The starting design was an 87-residue helical minibinder that laid its fourth helix across a bacterial ester cyclase. All the structures and outcomes described here came from computational prediction, and none was measured in a lab.

Target sequence: MAAQDHVHIVREVFAAWNAHDAEGFLKRLDTKTVWESDVFPAPFAGHEGARQFFKLYVAAFPDLHLDIEQILAAGDSHVLVRWRSTGTHLGPLGAAPATGRKAINHGCTVAEVRQGRVTHAWVYFDNAHMLRQLGLLPAA

Starting binder: MKELLKAFEKLAKSKNVPPDVKELAKALVKFAEALENGDDTSEPEKEAEKLIKKKAASSSSDDDDDDLFLKMIMFYAIVREYKAAKS

This is the structural model for those sequences.
Amino acid sequence: MAAQDHVHIVREVFAAWNAHDAEGFLKRLDTKTVWESDVFPAPFAGHEGARQFFKLYVAAFPDLHLDIEQILAAGDSHVLVRWRSTGTHLGPLGAAPATGRKAINHGCTVAEVRQGRVTHAWVYFDNAHMLRQLGLLPAA
Amino acid sequence: MKELLKAFEKLAKSKNVPPDVKELAKALVKFAEALENGDDTSEPEKEAEKLIKKKAASSSSDDDDDDLFLKMIMFYAIVREYKAAKS
């Protein structure tokens, strides 16, 4: 599969995030996909785990929107995405009740794509910066 | 933090919560309390992390269990950010 096909698949994943379409998101993921971030102590494994990761943020931010600032094929099987997220904290973020506050964050995702599906994603973002905007951490 | 801690203390005492969720909630409360009190957090943090990893590995997907797990894992993430902000 050509590098541009990998980029297309990852763009479709971001489109599913922006449509808040969990089934569309999962269709682009390998059944043994792994989604992880240093924010959490364990990866989100399989379609079950990936759905949990997706639900966590879409539930918290019903207006979540991700802008792709840069997207690059890397090597034979990876895609790098620099993104900007916007959202209003109108639903629960795990146990944290809605604050009504807006958050703007920047992040980076590295996605591994094999046989037309995402097999691994590493999601990097500044969780403390998000939480401070929501009033869930004290000011720095 | 104090409002979140109170919510998890209530969860830890609830009779309708599965035992593994109660155990994790108690560990998270200990971690957050140690942090608030300025006590050493290494033991309660390791215990909470261990229990989260154990729960994640035993994935039997009940929607109610998923919601509780997401509450726990996000609370852990928030307490860790508080710890990092104090250092």

At one end of that helix, the binder's Asp66 hydrogen-bonded to target Gln52, and Asp67 formed a salt bridge with target Lys55. In the middle, Leu70, Ile73 and Met74 covered a largely nonpolar patch including target Phe40, Leu56 and Leu93, while Lys71 lay along the target loop at Gly94 and Ala95. Farther on, Ile78 met target Leu131, Glu81 hydrogen-bonded to target Asn127, and Tyr82 rested on target Leu137 and Pro138. At the flanks, the binder's Phe8 touched target Ala95, and Glu49, Ile52 and Tyr76 gathered around target Pro41.

The first mutant combined Ile52→Val, Lys53→Ile, Lys71→Tyr and Ile78→Met, and was predicted to bind more weakly than its parent, meaning the best design so far. It could not be placed reliably on the target, so its new contacts were unknown. Shortening Ile52 may have loosened the fit against target Pro41, but no single replacement could be blamed.

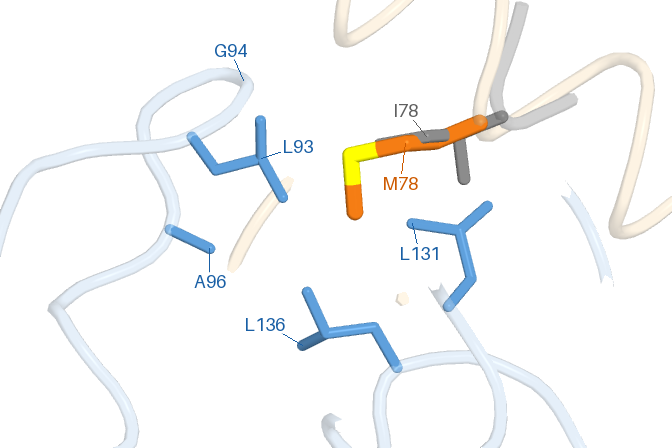
Binder Ile78→Met, with the old side chain in gray, the new one in orange, and target residues including Leu93, Leu131 and Leu136 in blue. In every panel, a dashed line is a polar contact in that particular model; the discussion ignores those that don't recur across predictions.

Phe8→Tyr, Ala56→Leu, Ile73→Tyr and Met74→Tyr together gave a large predicted loss, with no dependable binding arrangement. In the parent, Ile73 and Met74 both pressed against target Phe40, and the flexible methionine also reached target Leu56, Leu93 and Gly94. Rigid rings tipped with hydroxyls may have been too bulky and polar for that space.

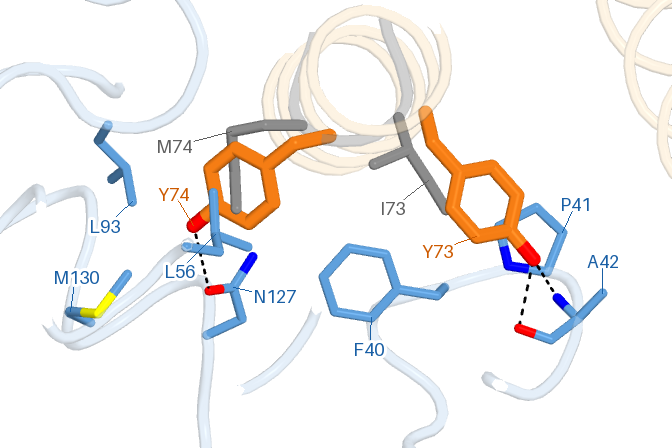
Binder Met74→Tyr and Ile73→Tyr beside target Phe40, Pro41, Leu56 and Leu93.

Phe69→Asn alone was predicted to be harmful. Both side chains only grazed target Gln52, but the binder's Glu49 and Ile73 lost their packing on target Pro41. Asparagine is a poor helix former, so it may have unsettled the binding helix; the direct contacts did not explain the loss.

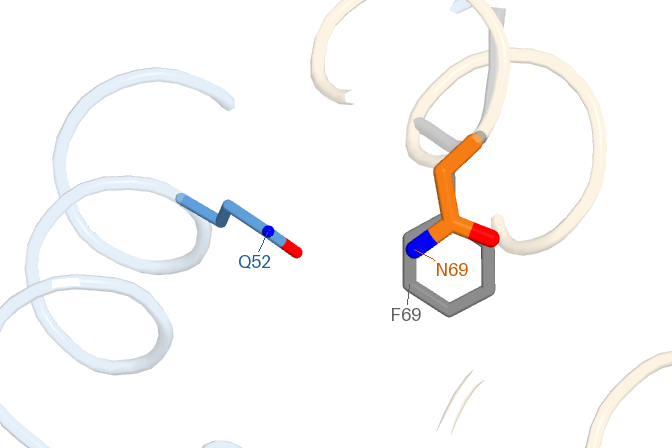
Binder Phe69→Asn next to target Gln52.

The mutant carrying Lys53→Arg, Ala56→Arg, Asp66→Glu and Tyr82→Ala was a poorer predicted binder. Arg53 gained a hydrogen bond to the backbone of target Pro41, and Arg56 leaned on target Phe44 while bonding to Gln52. However, Glu66 sat near the like charge of target Glu48, and Ala82 gave up the tyrosine's hydrogen bond and nearly all its packing. Those costs may have outweighed what the arginines added.

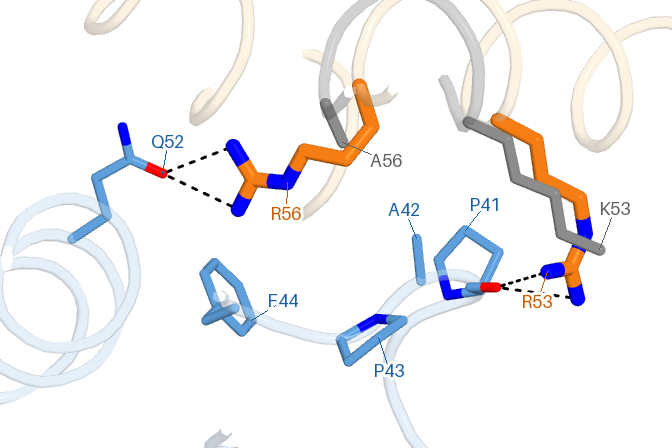
Binder Ala56→Arg and Lys53→Arg with target Pro41, Ala42, Phe44 and Gln52.

Lys53→Leu was predicted to weaken binding. The leucine settled on target Ala42, which the lysine had only brushed, and the binder's Ala7 and Tyr82 gained contacts too. Meanwhile Glu49, Leu70 and Lys71 lost their packing on target Pro41, Lys55 and Ala95, respectively. A closer fit at one edge apparently shifted the fit elsewhere.

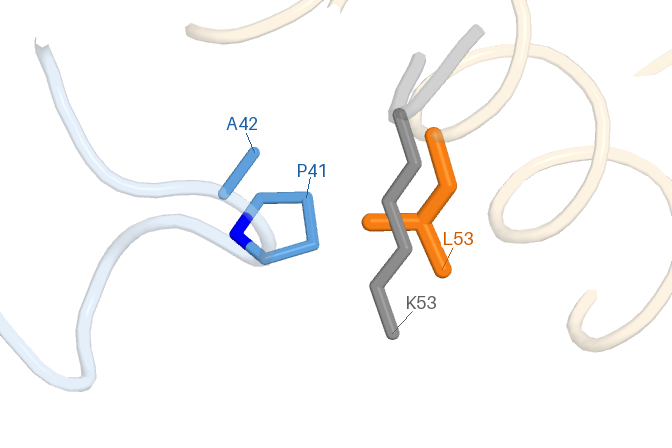
Binder Lys53→Leu beside target Pro41 and Ala42.

Lys71→Tyr, now tried by itself, was a predicted loss. Lysine had lain against target Gly94 and Ala95, whereas the tyrosine mutant had no trustworthy placement. A lysine's slender hydrocarbon stem can follow a loop's backbone in a way that a broad ring may not. This replacement could therefore have contributed to the first mutant's result.

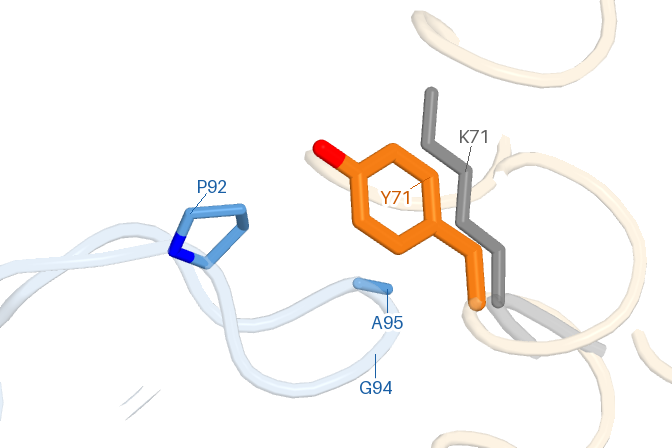
Binder Lys71→Tyr with target Pro92, Gly94 and Ala95.

Ile52→Lys, Ala56→Val, Ile78→Gln and Glu81→Asp were together predicted to be very harmful, and the complex's geometry became uncertain. Polar side chains had replaced the isoleucines that met target Pro41 and Leu131. Aspartate, a carbon shorter than glutamate, may also have fallen short of target Asn127. Any of these changes could have mattered.

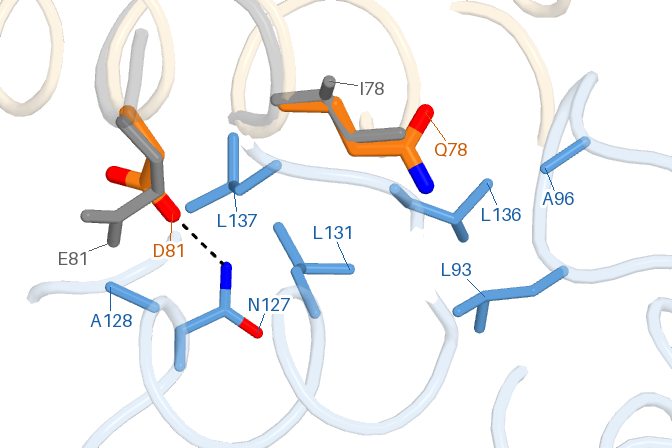
Binder Glu81→Asp and Ile78→Gln near target Asn127, Ala128, Leu131 and Leu137.

Ala7→Asp was predicted to be helpful, and this mutant became the parent. Neither residue, on the binder's first helix, kept up a contact with the target, so the interface offered no explanation. An effect on the binder's own helix or overall charge was possible.

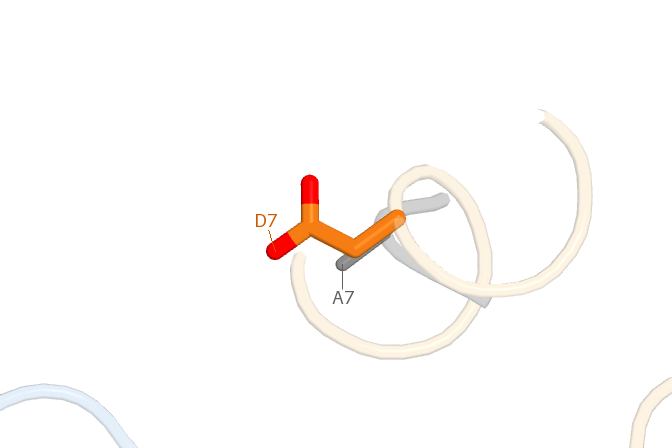
Binder Ala7→Asp, with no target residue near enough to be drawn.

On that background, Ala56→Trp, Ser59→Arg, Leu70→Asp and Met74→Arg made a much poorer predicted binder, for which no convincing complex emerged. Leu70 and Met74 had both covered target Leu56. Burying charges against such a surface strips away their water without supplying a partner, a likely cost here, though the accompanying replacements were not separated out.

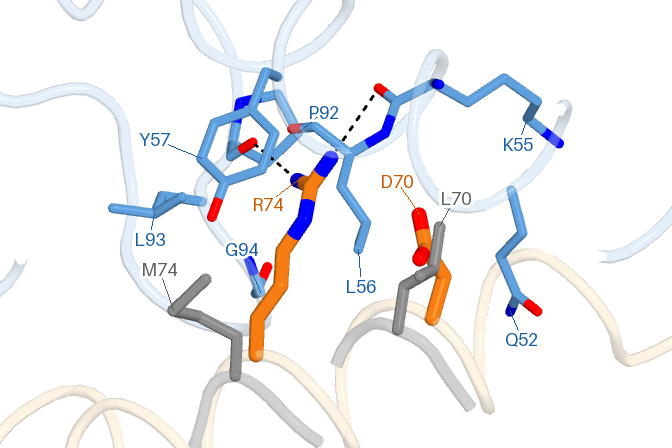
Binder Met74→Arg and Leu70→Asp among target Gln52, Lys55, Leu56 and Leu93.

Asp66→Glu was predicted to be harmless but no real improvement, and was not kept. In this parent, Asp66 hydrogen-bonded to target Gln52 while sitting near the negative target Glu48. The longer glutamate traded that bond for salt bridges to target Arg51 and Lys55, but binder Leu70 came away from target Lys55 and Leu56. The gains and losses may have cancelled.

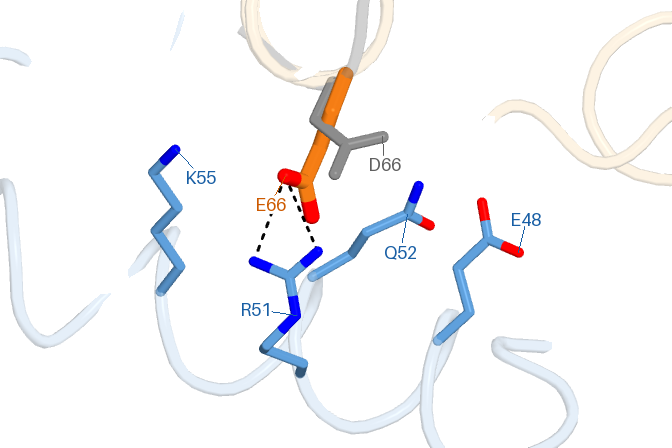
Binder Asp66→Glu with target Glu48, Arg51, Gln52 and Lys55.

With Lys71→Leu, binding was predicted to weaken. Leucine still touched target Gly94 but no longer reached Ala95. Elsewhere, binder Leu4 picked up target Ala96, and binder Ile73 left target Pro41. Taken with the tyrosine result, this suggested that the site suited lysine's reach, flexibility or charge more than added hydrophobic bulk.

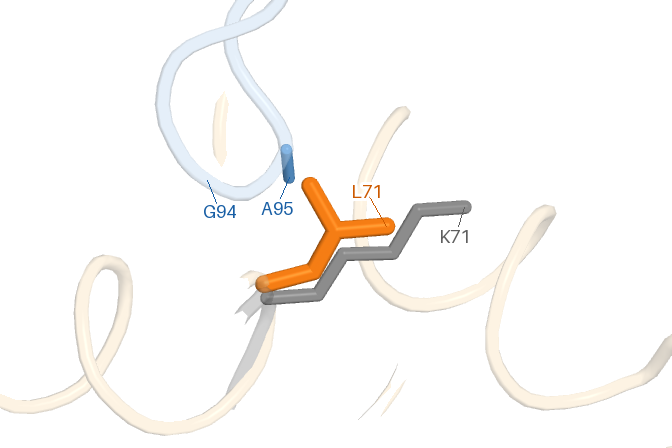
Binder Lys71→Leu beside target Gly94 and Ala95.

Tyr82→Asn brought a predicted loss. Asparagine preserved the hydrogen bond to the backbone of target Leu136 and the contact with Leu137, but missed target Pro138. The hydrogen bond seemed insufficient without the ring, and aromatic rings often pack well against proline.

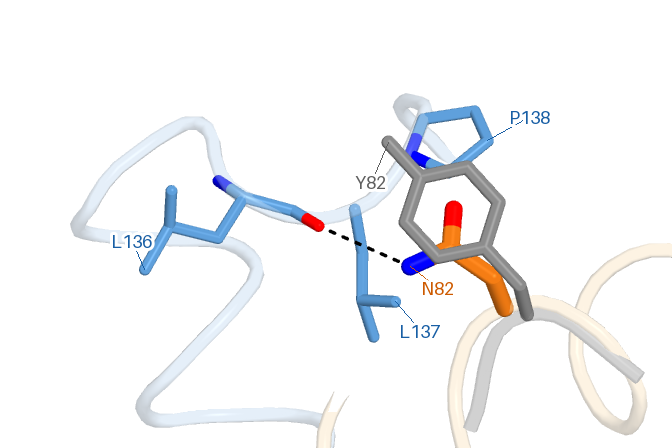
Binder Tyr82→Asn with target Leu136, Leu137 and Pro138.

At the same position, Tyr82→Met was predicted to be harmful. Methionine held on to target Leu137 but lost both the backbone hydrogen bond and target Pro138, although binder Leu4 gained target Ala96. Alanine, asparagine and methionine had all missed that proline, which pointed to the value of tyrosine's broad face.

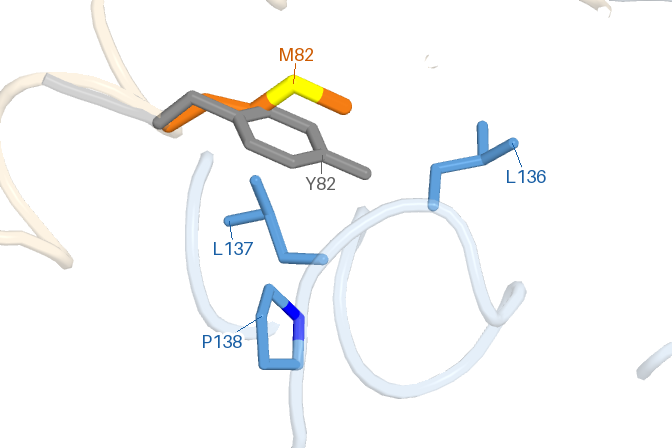
Binder Tyr82→Met alongside target Leu136, Leu137 and Pro138.

Phe69→Tyr was predicted to strengthen binding, and it joined Asp7 in the parent. Tyrosine rested against target Gln52, which phenylalanine had scarcely reached, and binder Ile73 moved from target Pro41 to Phe44. Unlike the earlier asparagine, tyrosine added polarity while keeping the ring, which plausibly suited a position facing a glutamine.

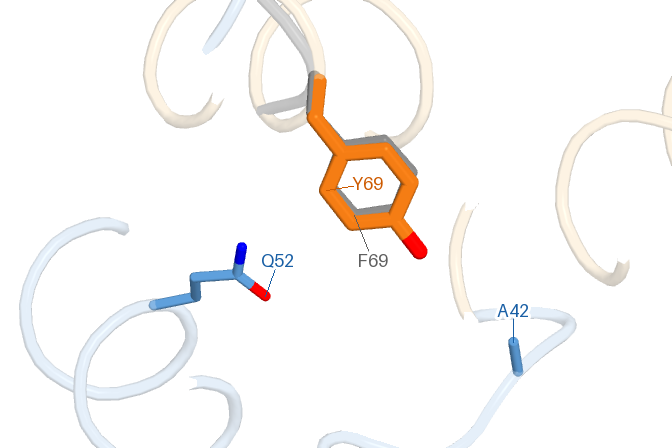
Binder Phe69→Tyr near target Ala42 and Gln52.

Combining Glu49→Asp, Lys71→Pro, Ala77→Gln and Tyr82→Glu produced a large predicted loss and left the binder's position unresolved. Proline lacks the backbone hydrogen that a helix needs and may have distorted the fourth helix. Glutamine may have crowded target Val39 and Asn127, which Ala77 had lightly touched, and the ring that met target Pro138 was gone. Their separate effects were unknown.

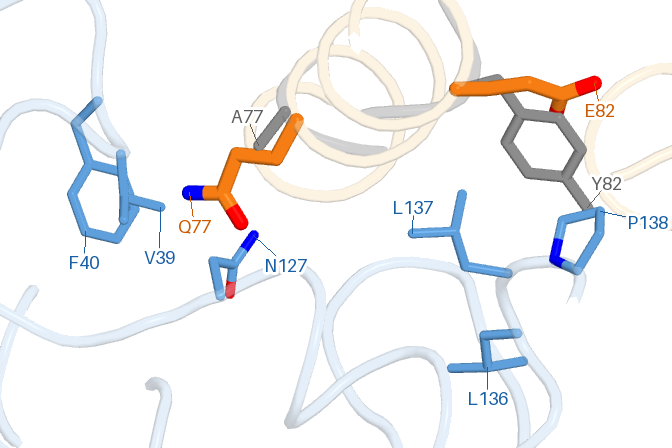
Binder Ala77→Gln and Tyr82→Glu with target Val39, Asn127, Leu137 and Pro138.

Leu4→Ile, Glu9→Gln, Leu35→Val and Asp66→Asn together gave a predicted gain, and all were carried forward. Asn66 kept the hydrogen bond to target Gln52 and added one to target Glu48, putting a neutral donor where like charges had been close. Ile4 touched target Ala95 as well as Ala96, which Leu4 had reached in this parent. Binder positions 9 and 35 made no lasting target contact before or after. Relief of repulsion was a plausible reason, but Asn66 was never tested alone.

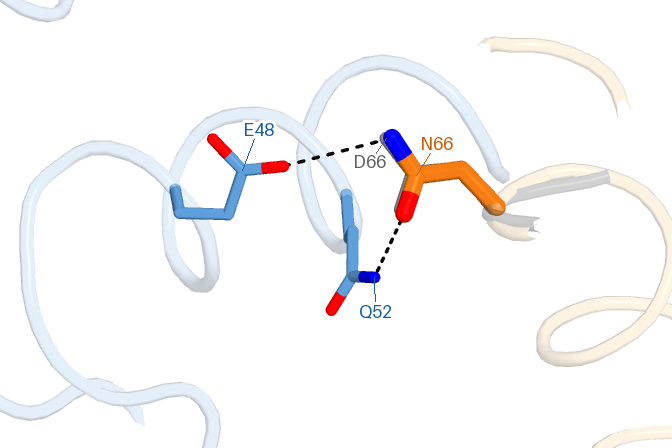
Binder Asp66→Asn beside target Glu48 and Gln52.

Leu70→Ile made a poorer predicted binder, and the parent stayed. Isoleucine met target Gln52 and Leu56 just as leucine had, but binder Tyr69 lost its packing on Gln52, and binder Met74 its packing on Leu56. Isoleucine branches closer to the backbone, and that difference in shape may have displaced its neighbours.

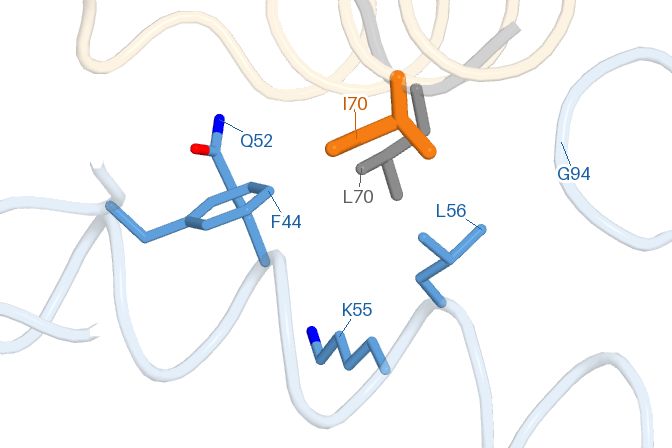
Binder Leu70→Ile among target Phe44, Gln52, Lys55 and Leu56.

The best design overall thus carried Leu4→Ile, Ala7→Asp, Glu9→Gln, Leu35→Val, Asp66→Asn and Phe69→Tyr. It was a far better predicted binder than the starting design, and its interface was modelled with confidence.

Final binder: MKEILKDFQKLAKSKNVPPDVKELAKALVKFAEAVENGDDTSEPEKEAEKLIKKKAASSSSDDDDNDLYLKMIMFYAIVREYKAAKS

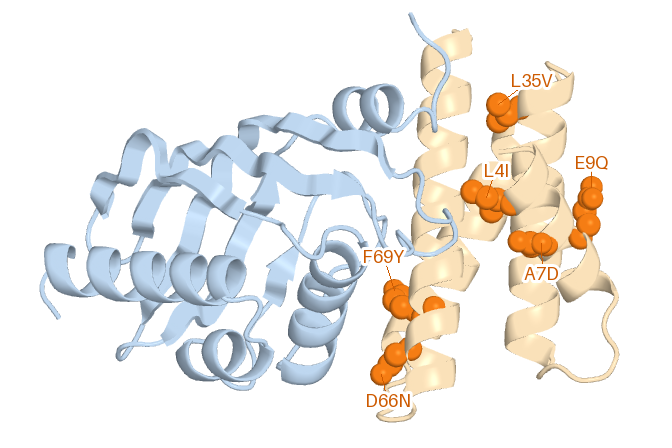
The whole final complex, with the target in pale blue, the binder in pale orange, and side chains that differ from the start as orange spheres.

Against this target, the predictions favored an unbroken fourth helix with a closely fitted nonpolar face: Leu70 on target Leu56, Ile73 on target Phe40 and Phe44, Met74 among target Phe40, Leu56 and Leu93, and Ile78 on target Leu131. Single replacements supported leucine at binder position 70, lysine at 71 along the target's Gly94 loop, and tyrosines at 69 and 82, facing target Gln52 and Pro138. The case for Ile73, Met74, Ile78 and the long, hydrogen-bonding Glu81 rested on contacts and combined mutants.

Around that core, the favored design offered a neutral hydrogen-bond donor at position 66 to target Glu48 and an acid at 67 to target Lys55. It also placed nonpolar side chains at 4 and 8 against target Ala95, and kept Glu49, Ile52 and Tyr76 around target Pro41. The predictions went against mutants that put charges or bulky rings on the central nonpolar face, put proline in the binding helix, or removed the ring at 69 or 82, and new contacts at the rim did not by themselves ensure a predicted gain.